# Side-chain changes in a minibinder against a DUF503 protein

The target was a bacterial DUF503 domain-containing protein.

Target sequence: MIIGVCRMELHLPDRHSLKEKRHAVKSLKDRLRHGFNVSVAEVEAHELWQTAVLAAACVGVDRAYVNGVLDQLLHAVGRERDLELVRSQMEFV

Starting minibinder: MRTPEEVVREWFPDLEEGDRRQLAANARSEEEALRYALIFQYIFYLVEIAGPRGISEEELSRVKARLDAMPLEELAAAVEELRRRRAAQ

Predicted complex (target, then binder):
């Protein structure tokens, strides 16, 4: 069993309230969960309007599979039109 | 006799469908399925709690090694404690 974790720092320049940020983040989390075999959560900075940090986790039989899922997830996040992927980091255990 | 997939679904109905399938695919028995699900859940809760600095691969590896060595009942209790700590944030 391999567990991969990916942290993603996101910038949402068009959000002007915590409510707008919360809505955008929830929508993204739902899309990522439906598009990939991952668990997703917001992990910090809940009071900032234009910043979100997400974590995605994937479990699988080998590292190549888990890495492939998380790479595809990061690519999808990078194509999002209403946000910017500022930073990402992957860990495997 | 229940399959590993049926066991994971019964005990962890809130775990994402894809994660349940992957955990079940790795398991050879009911006990192994439960352990894998508990370890995955613990790691994910820990990542949620870590805050801005995150958790290094080295630290996660040390945590996982400790969880792998736990009796199943102790592992379940550890997961529950971390779930309560997560909810307090």
């Amino acid at each position: 069993m391999i567990i991969g974790v990916c942290r993603m720092e996101l910038h949402l320049p068009d959000r002007h309230s915590l409510k707008e940020k919360r809505h955008a983040v929830k929508s993204l989390k739902d899309r990522l969960r439906h598009g990939f075999n991952v668990s997703v959560a917001e992990v910090e900075a809940h009071e900032l309007w234009q910043t979100a940090v997400l974590a995605a986790a994937c479990v699988g039989v080998d590292r190549a599979y888990v890495n492939g899922v998380l790479d595809q997830l990061l690519h999808a996040v990078g194509r999002e039109r209403d946000l910017e992927l500022v930073r990402s980091q992957m860990e495997f255990v | 006799m229940r399959t590993p997939e049926e066991v994971v679904r019964e005990w962890f109905p809130d775990l994402e469908e894809g994660d349940r399938r992957q955990l079940a695919a790795n398991a050879r028995s009911e006990e192994e399925a439960l352990r894998y699900a508990l370890i995955f859940q613990y790691i994910f809760y820990l990542v949620e709690i870590a805050g801005p600095r995150g958790i290094s691969e080295e630290e996660l590896s040390r945590v996982k090694a400790r969880l792998d060595a736990m009796p199943l009942e102790e592992l379940a209790a550890a997961v529950e404690e971390l779930r309560r700590r997560r909810a307090a944030q």

All structures and binding effects here were computed, and would need confirming by experiment.

## Phe44 to Met

Binder Phe44, in helix 3, lay against target strand residues Ser39, Val40, Ala41 and Ala57. For this binder, mutating it to Met was predicted to hinder binding greatly. No reliable complex emerged, perhaps because a flexible chain could not replace the ring's broad, rigid face.

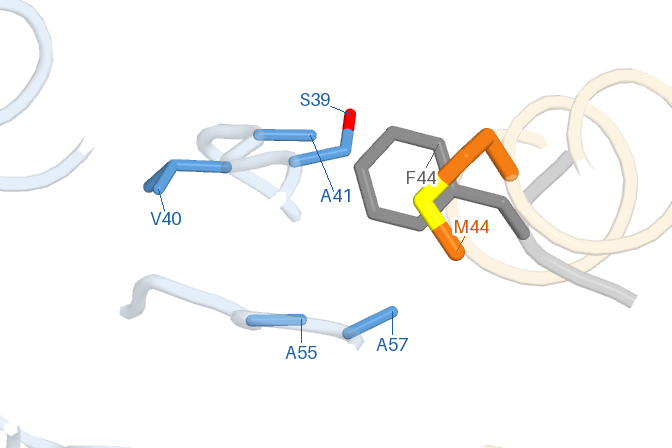
Phe44 to Met near target Ser39, Ala41 and Ala57, with the old side chain gray, the new one orange and target residues blue. Dashes in these pictures mark polar contacts in a single prediction; the text counts only contacts that most of the models share.

## Arg53 to Tyr, Ile55 to Asn and Glu57 to His

In the binder's loop, Arg53 had no steady partner and Ile55 grazed target Glu91; Glu57, in helix 4, touched Glu91 and hydrogen-bonded to the Phe92 backbone. The computed verdict was roughly neutral for binding, and the mutations were not kept. Asn55 made a backbone hydrogen bond to target Gln89, while His57 retained the Phe92 bond but lost packing. Gains and losses may have cancelled.

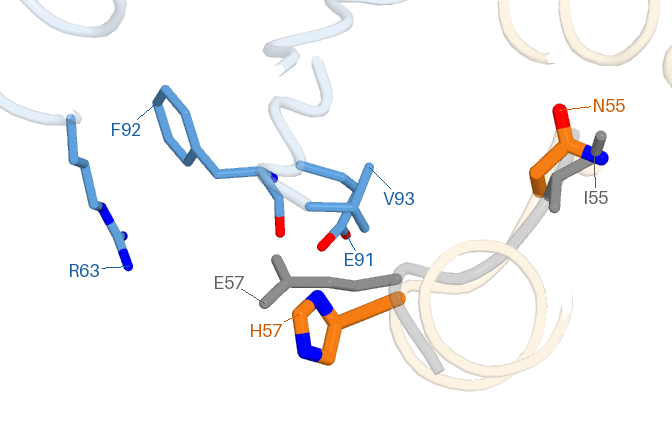
Glu57 to His and Ile55 to Asn, with target Arg63, Glu91, Phe92 and Val93.

## Pro52 to Ala

Binder loop residue Pro52 rested against target Glu44. Ala appeared to have almost no effect on predicted binding and was set aside. It formed backbone hydrogen bonds with target Arg7 and Glu44 and touched Val53, gains possibly offset by a more flexible loop.

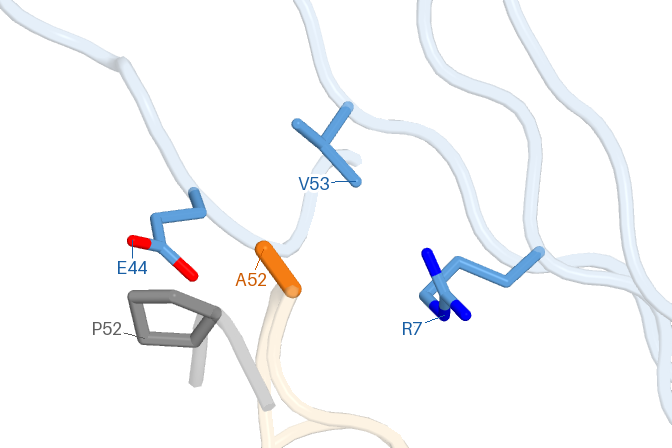
Pro52 to Ala, with target Arg7, Glu44 and Val53.

## Glu48 to Trp

Binder Glu48, in helix 3, contacted target Ala41. Trp here was predicted to hinder binding. It also reached target Val43 and hydrogen-bonded to the Glu42 backbone, while binder Glu57 traded its Phe92 bond for a salt bridge with target Arg63. The bulky ring may have shifted the binder's seating.

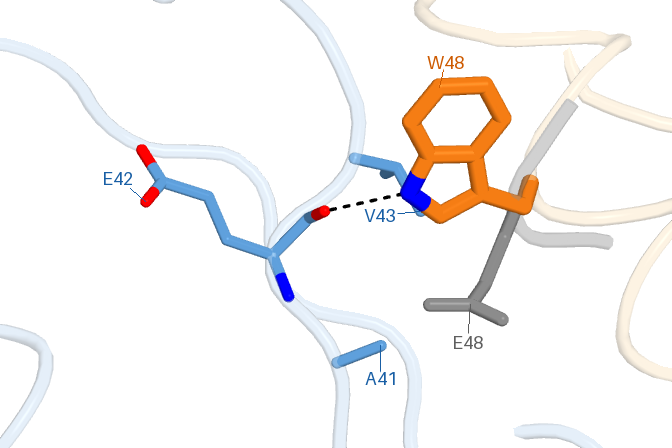
Glu48 to Trp, with target Ala41, Glu42 and Val43.

## Leu23 to Ser, Tyr36 to Leu and Glu48 to Ala

Binder Leu23, in helix 2, met target Val59, while Tyr36 and Glu48, in helix 3, met Met1 and Ala41. The modelled verdict was strongly destabilizing for binding. The candidate had no dependable placement, plausibly because each smaller side chain gave up packing surface.

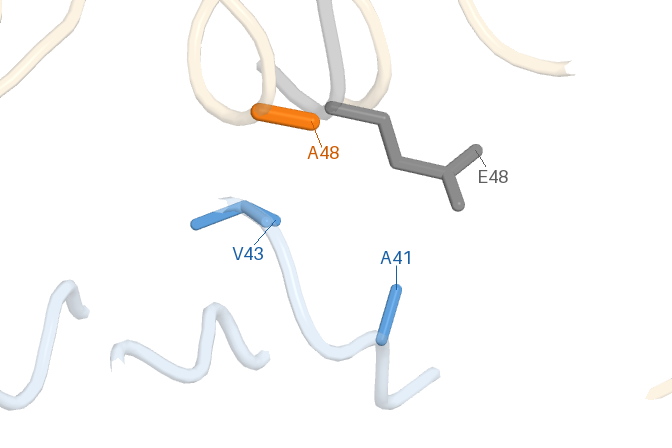
Glu48 to Ala, with target Ala41 and Val43.

## Val47 to Met and Gly51 to Asp

Binder Val47, in helix 3, touched target Val5, and the loop backbone at Gly51 hydrogen-bonded to target Arg7. These mutations appeared to impair predicted binding severely. No convincing interface remained. Met may have crowded the strand, or Asp restricted a turn that needed glycine's flexibility.

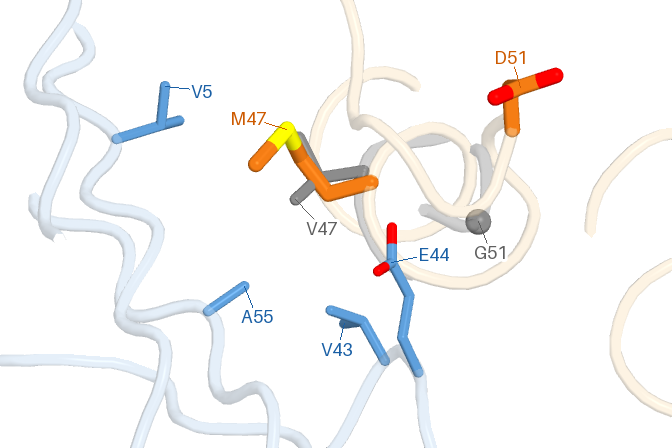
Val47 to Met and Gly51 to Asp, with target Val5, Val43, Glu44 and Ala55.

## Val47 to Trp, Pro52 to Tyr and Lys64 to Val

Binder Val47, Pro52 and Lys64, the last in helix 4, contacted target Val5, Glu44 and Val93, respectively. Together the mutations were expected to hinder binding greatly. The bound arrangement became uncertain; the large rings may not have fitted, though no mutation was isolated.

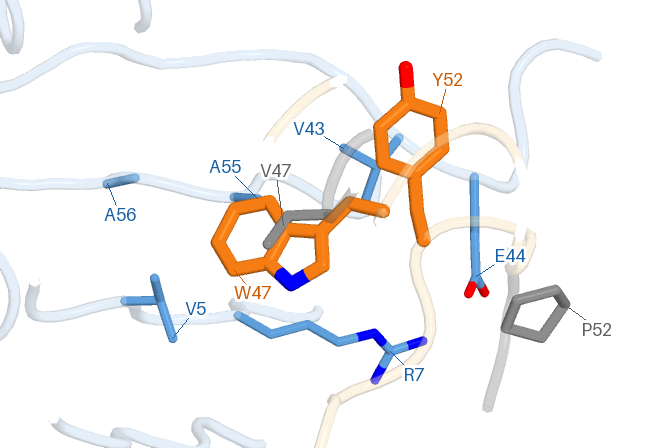
Val47 to Trp and Pro52 to Tyr, with target Val5, Arg7, Val43 and Glu44.

## Asp19 to Lys and Leu23 to Tyr

In binder helix 2, Asp19 hydrogen-bonded to the side chain and backbone of target Ser39, and Leu23 leaned on Val59. The pair was computed to destabilize binding, and the complex could not be modelled reliably. Lysine's side chain cannot accept hydrogen bonds as aspartate's does, and Tyr adds bulk, so either could have been responsible.

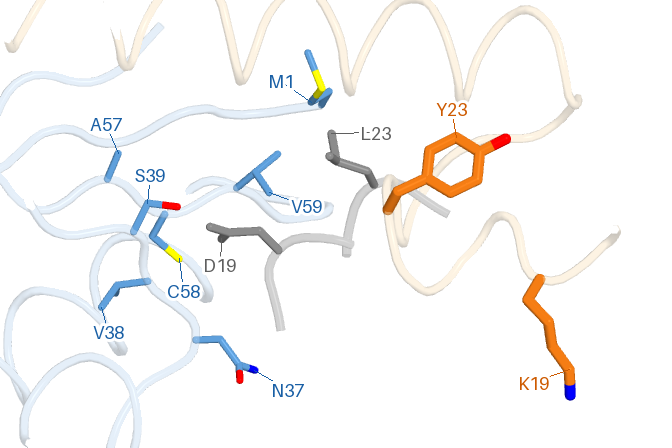
Asp19 to Lys and Leu23 to Tyr, overlaid on the working design's pose, with target Ser39 and Val59.

## Phe40 to Tyr and Leu60 to Ile

Binder Phe40, in helix 3, covered target Ile3, Ser39, Ala57 and Val59; Leu60, in helix 4, only brushed Glu91 and Val93. The pair appeared to impair modelled binding sharply, leaving no trustworthy complex. Burying a hydroxyl on a mostly nonpolar patch can be costly, but this candidate could not separate the mutations' effects.

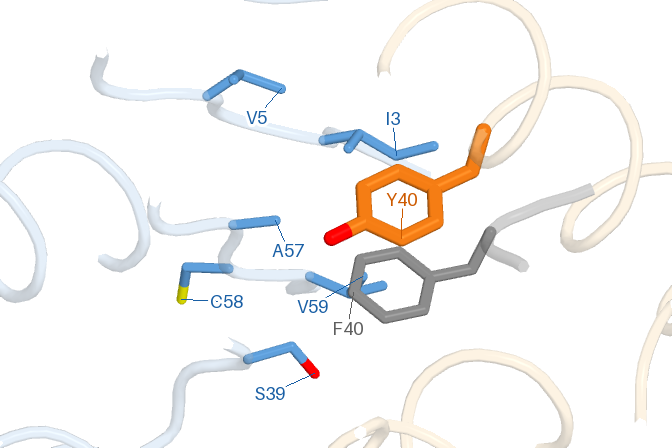
Phe40 to Tyr, with target Ile3, Ser39, Ala57 and Val59.

## Glu16 to Tyr, Val47 to Phe and Gly54 to Gln

Binder loop residue Glu16 formed a salt bridge with target Arg33, Val47 met Val5, and Gly54 skimmed Arg7. This combination was predicted to hinder binding greatly. The binder found no clear position, possibly through losing the charge pair or crowding at position 47.

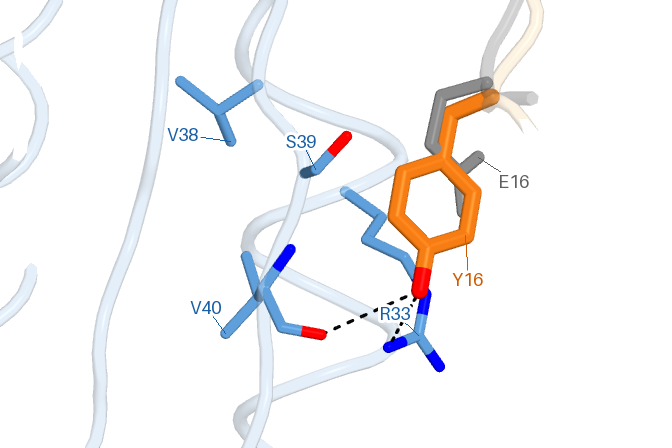
Glu16 to Tyr, with target Arg33, Val38, Ser39 and Val40.

## Leu60 to Ile

Binder Leu60, in light contact with target Glu91 and Val93, was now mutated alone. The computed verdict was strongly destabilizing for binding, with no reliable complex. Such light contacts did not explain this, though isoleucine's branching near the backbone may have disturbed helix 4. Because this mutation sufficed, the earlier paired loss could not be pinned on Phe40 to Tyr.

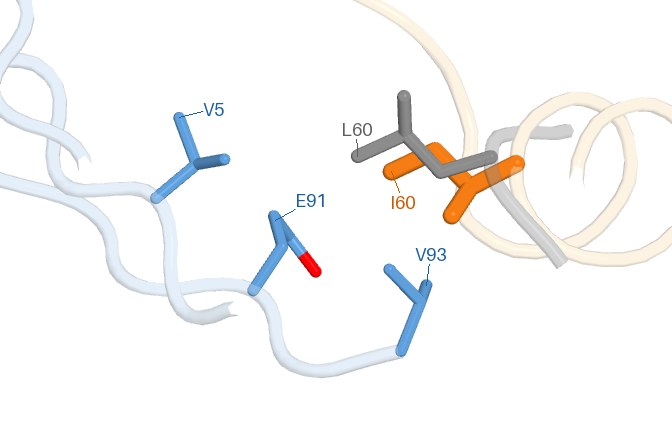
Leu60 to Ile, overlaid on the working design's pose, with target Val5, Glu91 and Val93.

## Asp19 to Thr

Binder Asp19 linked helix 2 to target Ser39 through hydrogen bonds. Thr appeared to improve predicted binding greatly, and this candidate replaced the start as the working design. Thr19 preserved those bonds, while binder Glu16 gained hydrogen bonds to target Ser39 and the Val40 backbone, and binder Gln22 to the Val59 backbone. A compact, uncharged hydroxyl is cheaper to bury than a carboxylate, which may have let its neighbors settle closer.

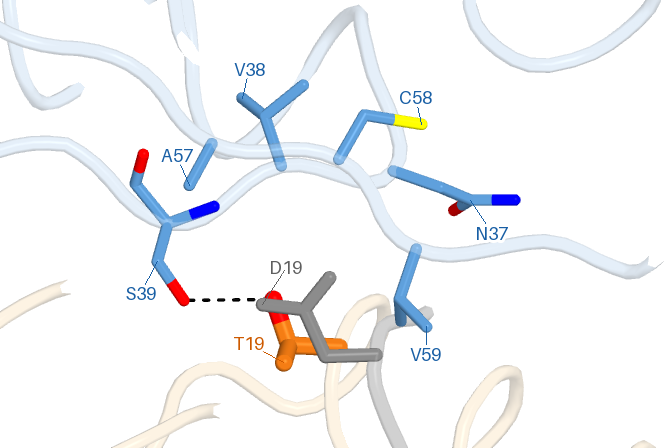
Asp19 to Thr, with target Asn37, Val38, Ser39 and Val59.

## Glu48 to Gln and Pro52 to Ala

Binder Glu48 touched target Ala41, while Pro52 touched Glu44 and now made a backbone hydrogen bond to Arg7. The pair was predicted to help binding, and both joined the working design. Gln48 extended to target Val43, and the Ala52 backbone bonded to Glu44 as well as Arg7. Removing a charge near acidic target residues may have helped, but Ala52 had been tested alone only before Thr19 arrived, so the credit stayed uncertain.

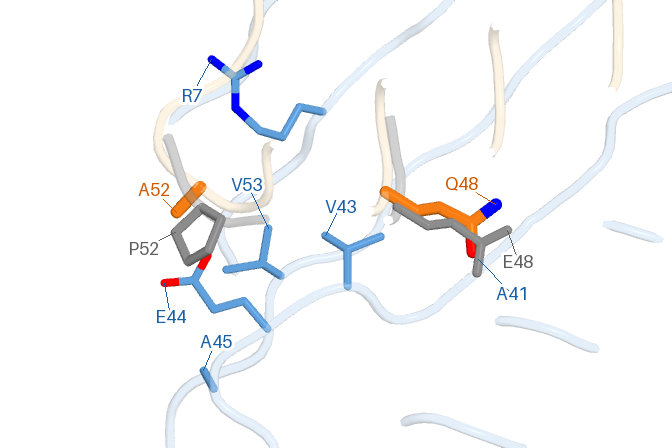
Glu48 to Gln and Pro52 to Ala, with target Arg7, Ala41, Val43 and Glu44.

## Trp11 to Asp, Asn26 to Leu and Lys64 to Arg

Binder Trp11, in helix 1, had no lasting target contact; Asn26, in helix 2, met target Val61, and Lys64 met Val93. The modelled verdict was stabilizing for binding, and all three mutations were kept. Leu26 spread across target Met1, Val59, Gly60 and Val61, Arg64 hydrogen-bonded to the Met1 and Val93 backbones, and Asp11 remained unengaged. Binder Gln22 switched its hydrogen bond to target Tyr65. Nonpolar coverage and new polar links could both have contributed.

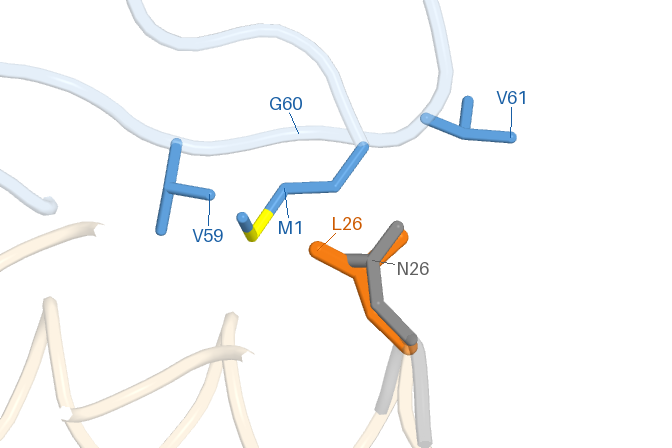
Asn26 to Leu, with target Met1, Val59, Gly60 and Val61.

## Gln22 to Met

Binder Gln22 lay against target Asn37, Val59 and Tyr65, hydrogen-bonding to the last. Met appeared to leave predicted binding about unchanged and was not adopted. It kept only the packing with Asn37 and Tyr65, suggesting that the hydrogen bond was dispensable.

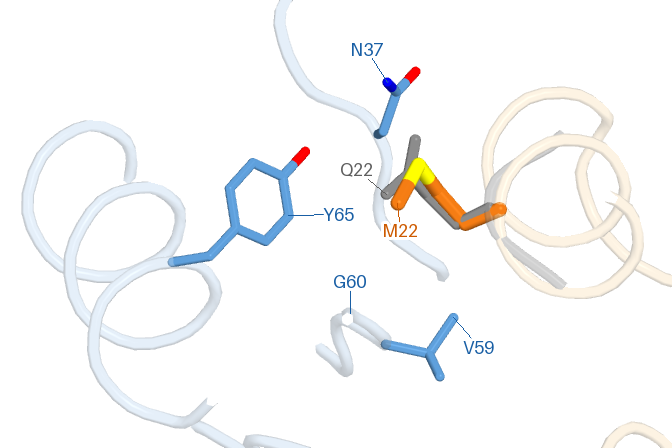
Gln22 to Met, with target Asn37, Val59, Gly60 and Tyr65.

## Leu26 to Pro and Phe40 to Val

Binder Leu26 and Phe40 covered adjoining patches around target Val59. These mutations were expected to hinder binding greatly. Pro26 touched only target Val61, and Val40 reached Met1 but lost Ser39 and Ala57. Hydrogen bonds to target Asn37 and Tyr65 also vanished. Reduced coverage and proline's strain on helix 2 were both plausible causes.

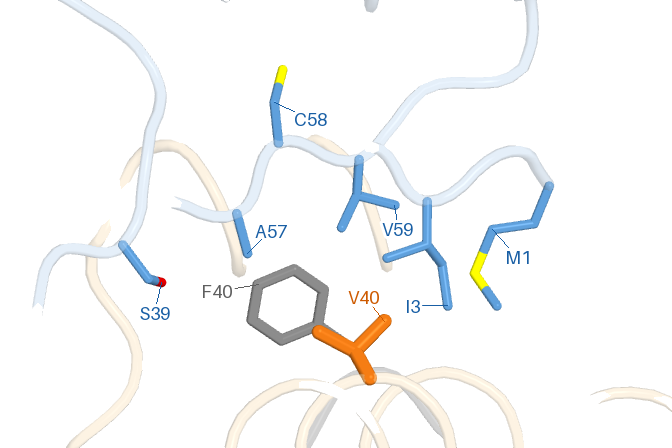
Phe40 to Val, with target Met1, Ile3, Ser39, Ala57 and Val59.

## Glu16 to Met, Phe44 to Thr and Val47 to Leu

Binder Glu16 bonded to target Arg33, Ser39 and Val40, Phe44 spanned the strands carrying Ala41 and Ala57, and Val47 met Val5. The computed verdict was destabilizing for binding. Met16 lost the polar bonds, Thr44 scarcely reached the target, and binder Thr19 released Ser39, while Leu47 still touched Val5. Lost polar anchoring and lost aromatic packing may both have mattered.

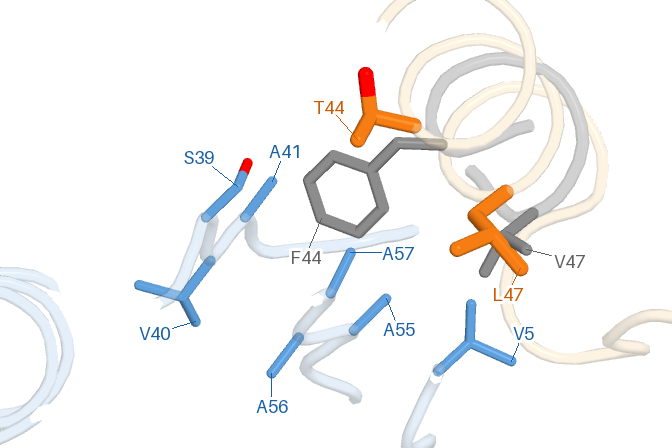
Phe44 to Thr and Val47 to Leu, with target Val5, Ser39, Ala41 and Ala57.

## The final design and what the target favors

The best design combined Trp11 to Asp, Asp19 to Thr, Asn26 to Leu, Glu48 to Gln, Pro52 to Ala and Lys64 to Arg. It was predicted to bind far better than the start, with a confidently modelled interface.

Final minibinder: MRTPEEVVREDFPDLEEGTRRQLAALARSEEEALRYALIFQYIFYLVQIAGARGISEEELSRVRARLDAMPLEELAAAVEELRRRRAAQ

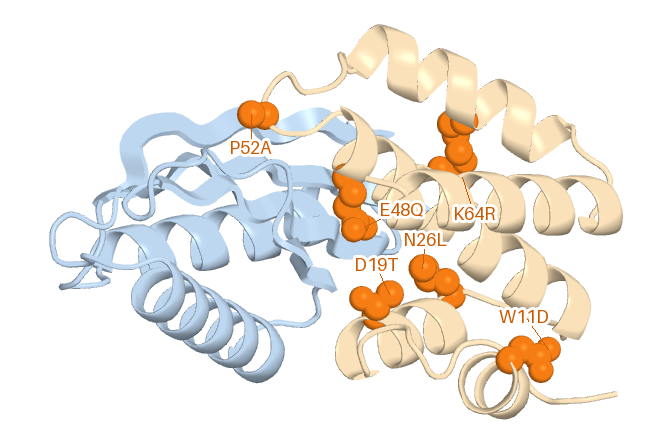
The final complex, with the target pale blue, the binder pale orange and the mutated side chains as orange spheres.

The predictions favored a nonpolar binder face across the target's strands, with Phe40 and Phe44 at its center, a small Val47, and leucines at 23, 26 and 60. Around it they favored polar groups that reach the target's backbone: acidic Glu16 beside target Arg33, and the small hydroxyl side chain of Thr19, the only gain traced to a single mutation. Leu26, neutral Gln48, small Ala52 and long, basic Arg64 were favored within combinations, while position 22 accepted either Gln or Met.

They disfavored Met at binder position 44, Trp at 48 and Ile at 60. With less certainty, since these came in groups, they also argued against enlarging Val47, shrinking Phe40, removing the charge of Glu16 or placing proline in helix 2.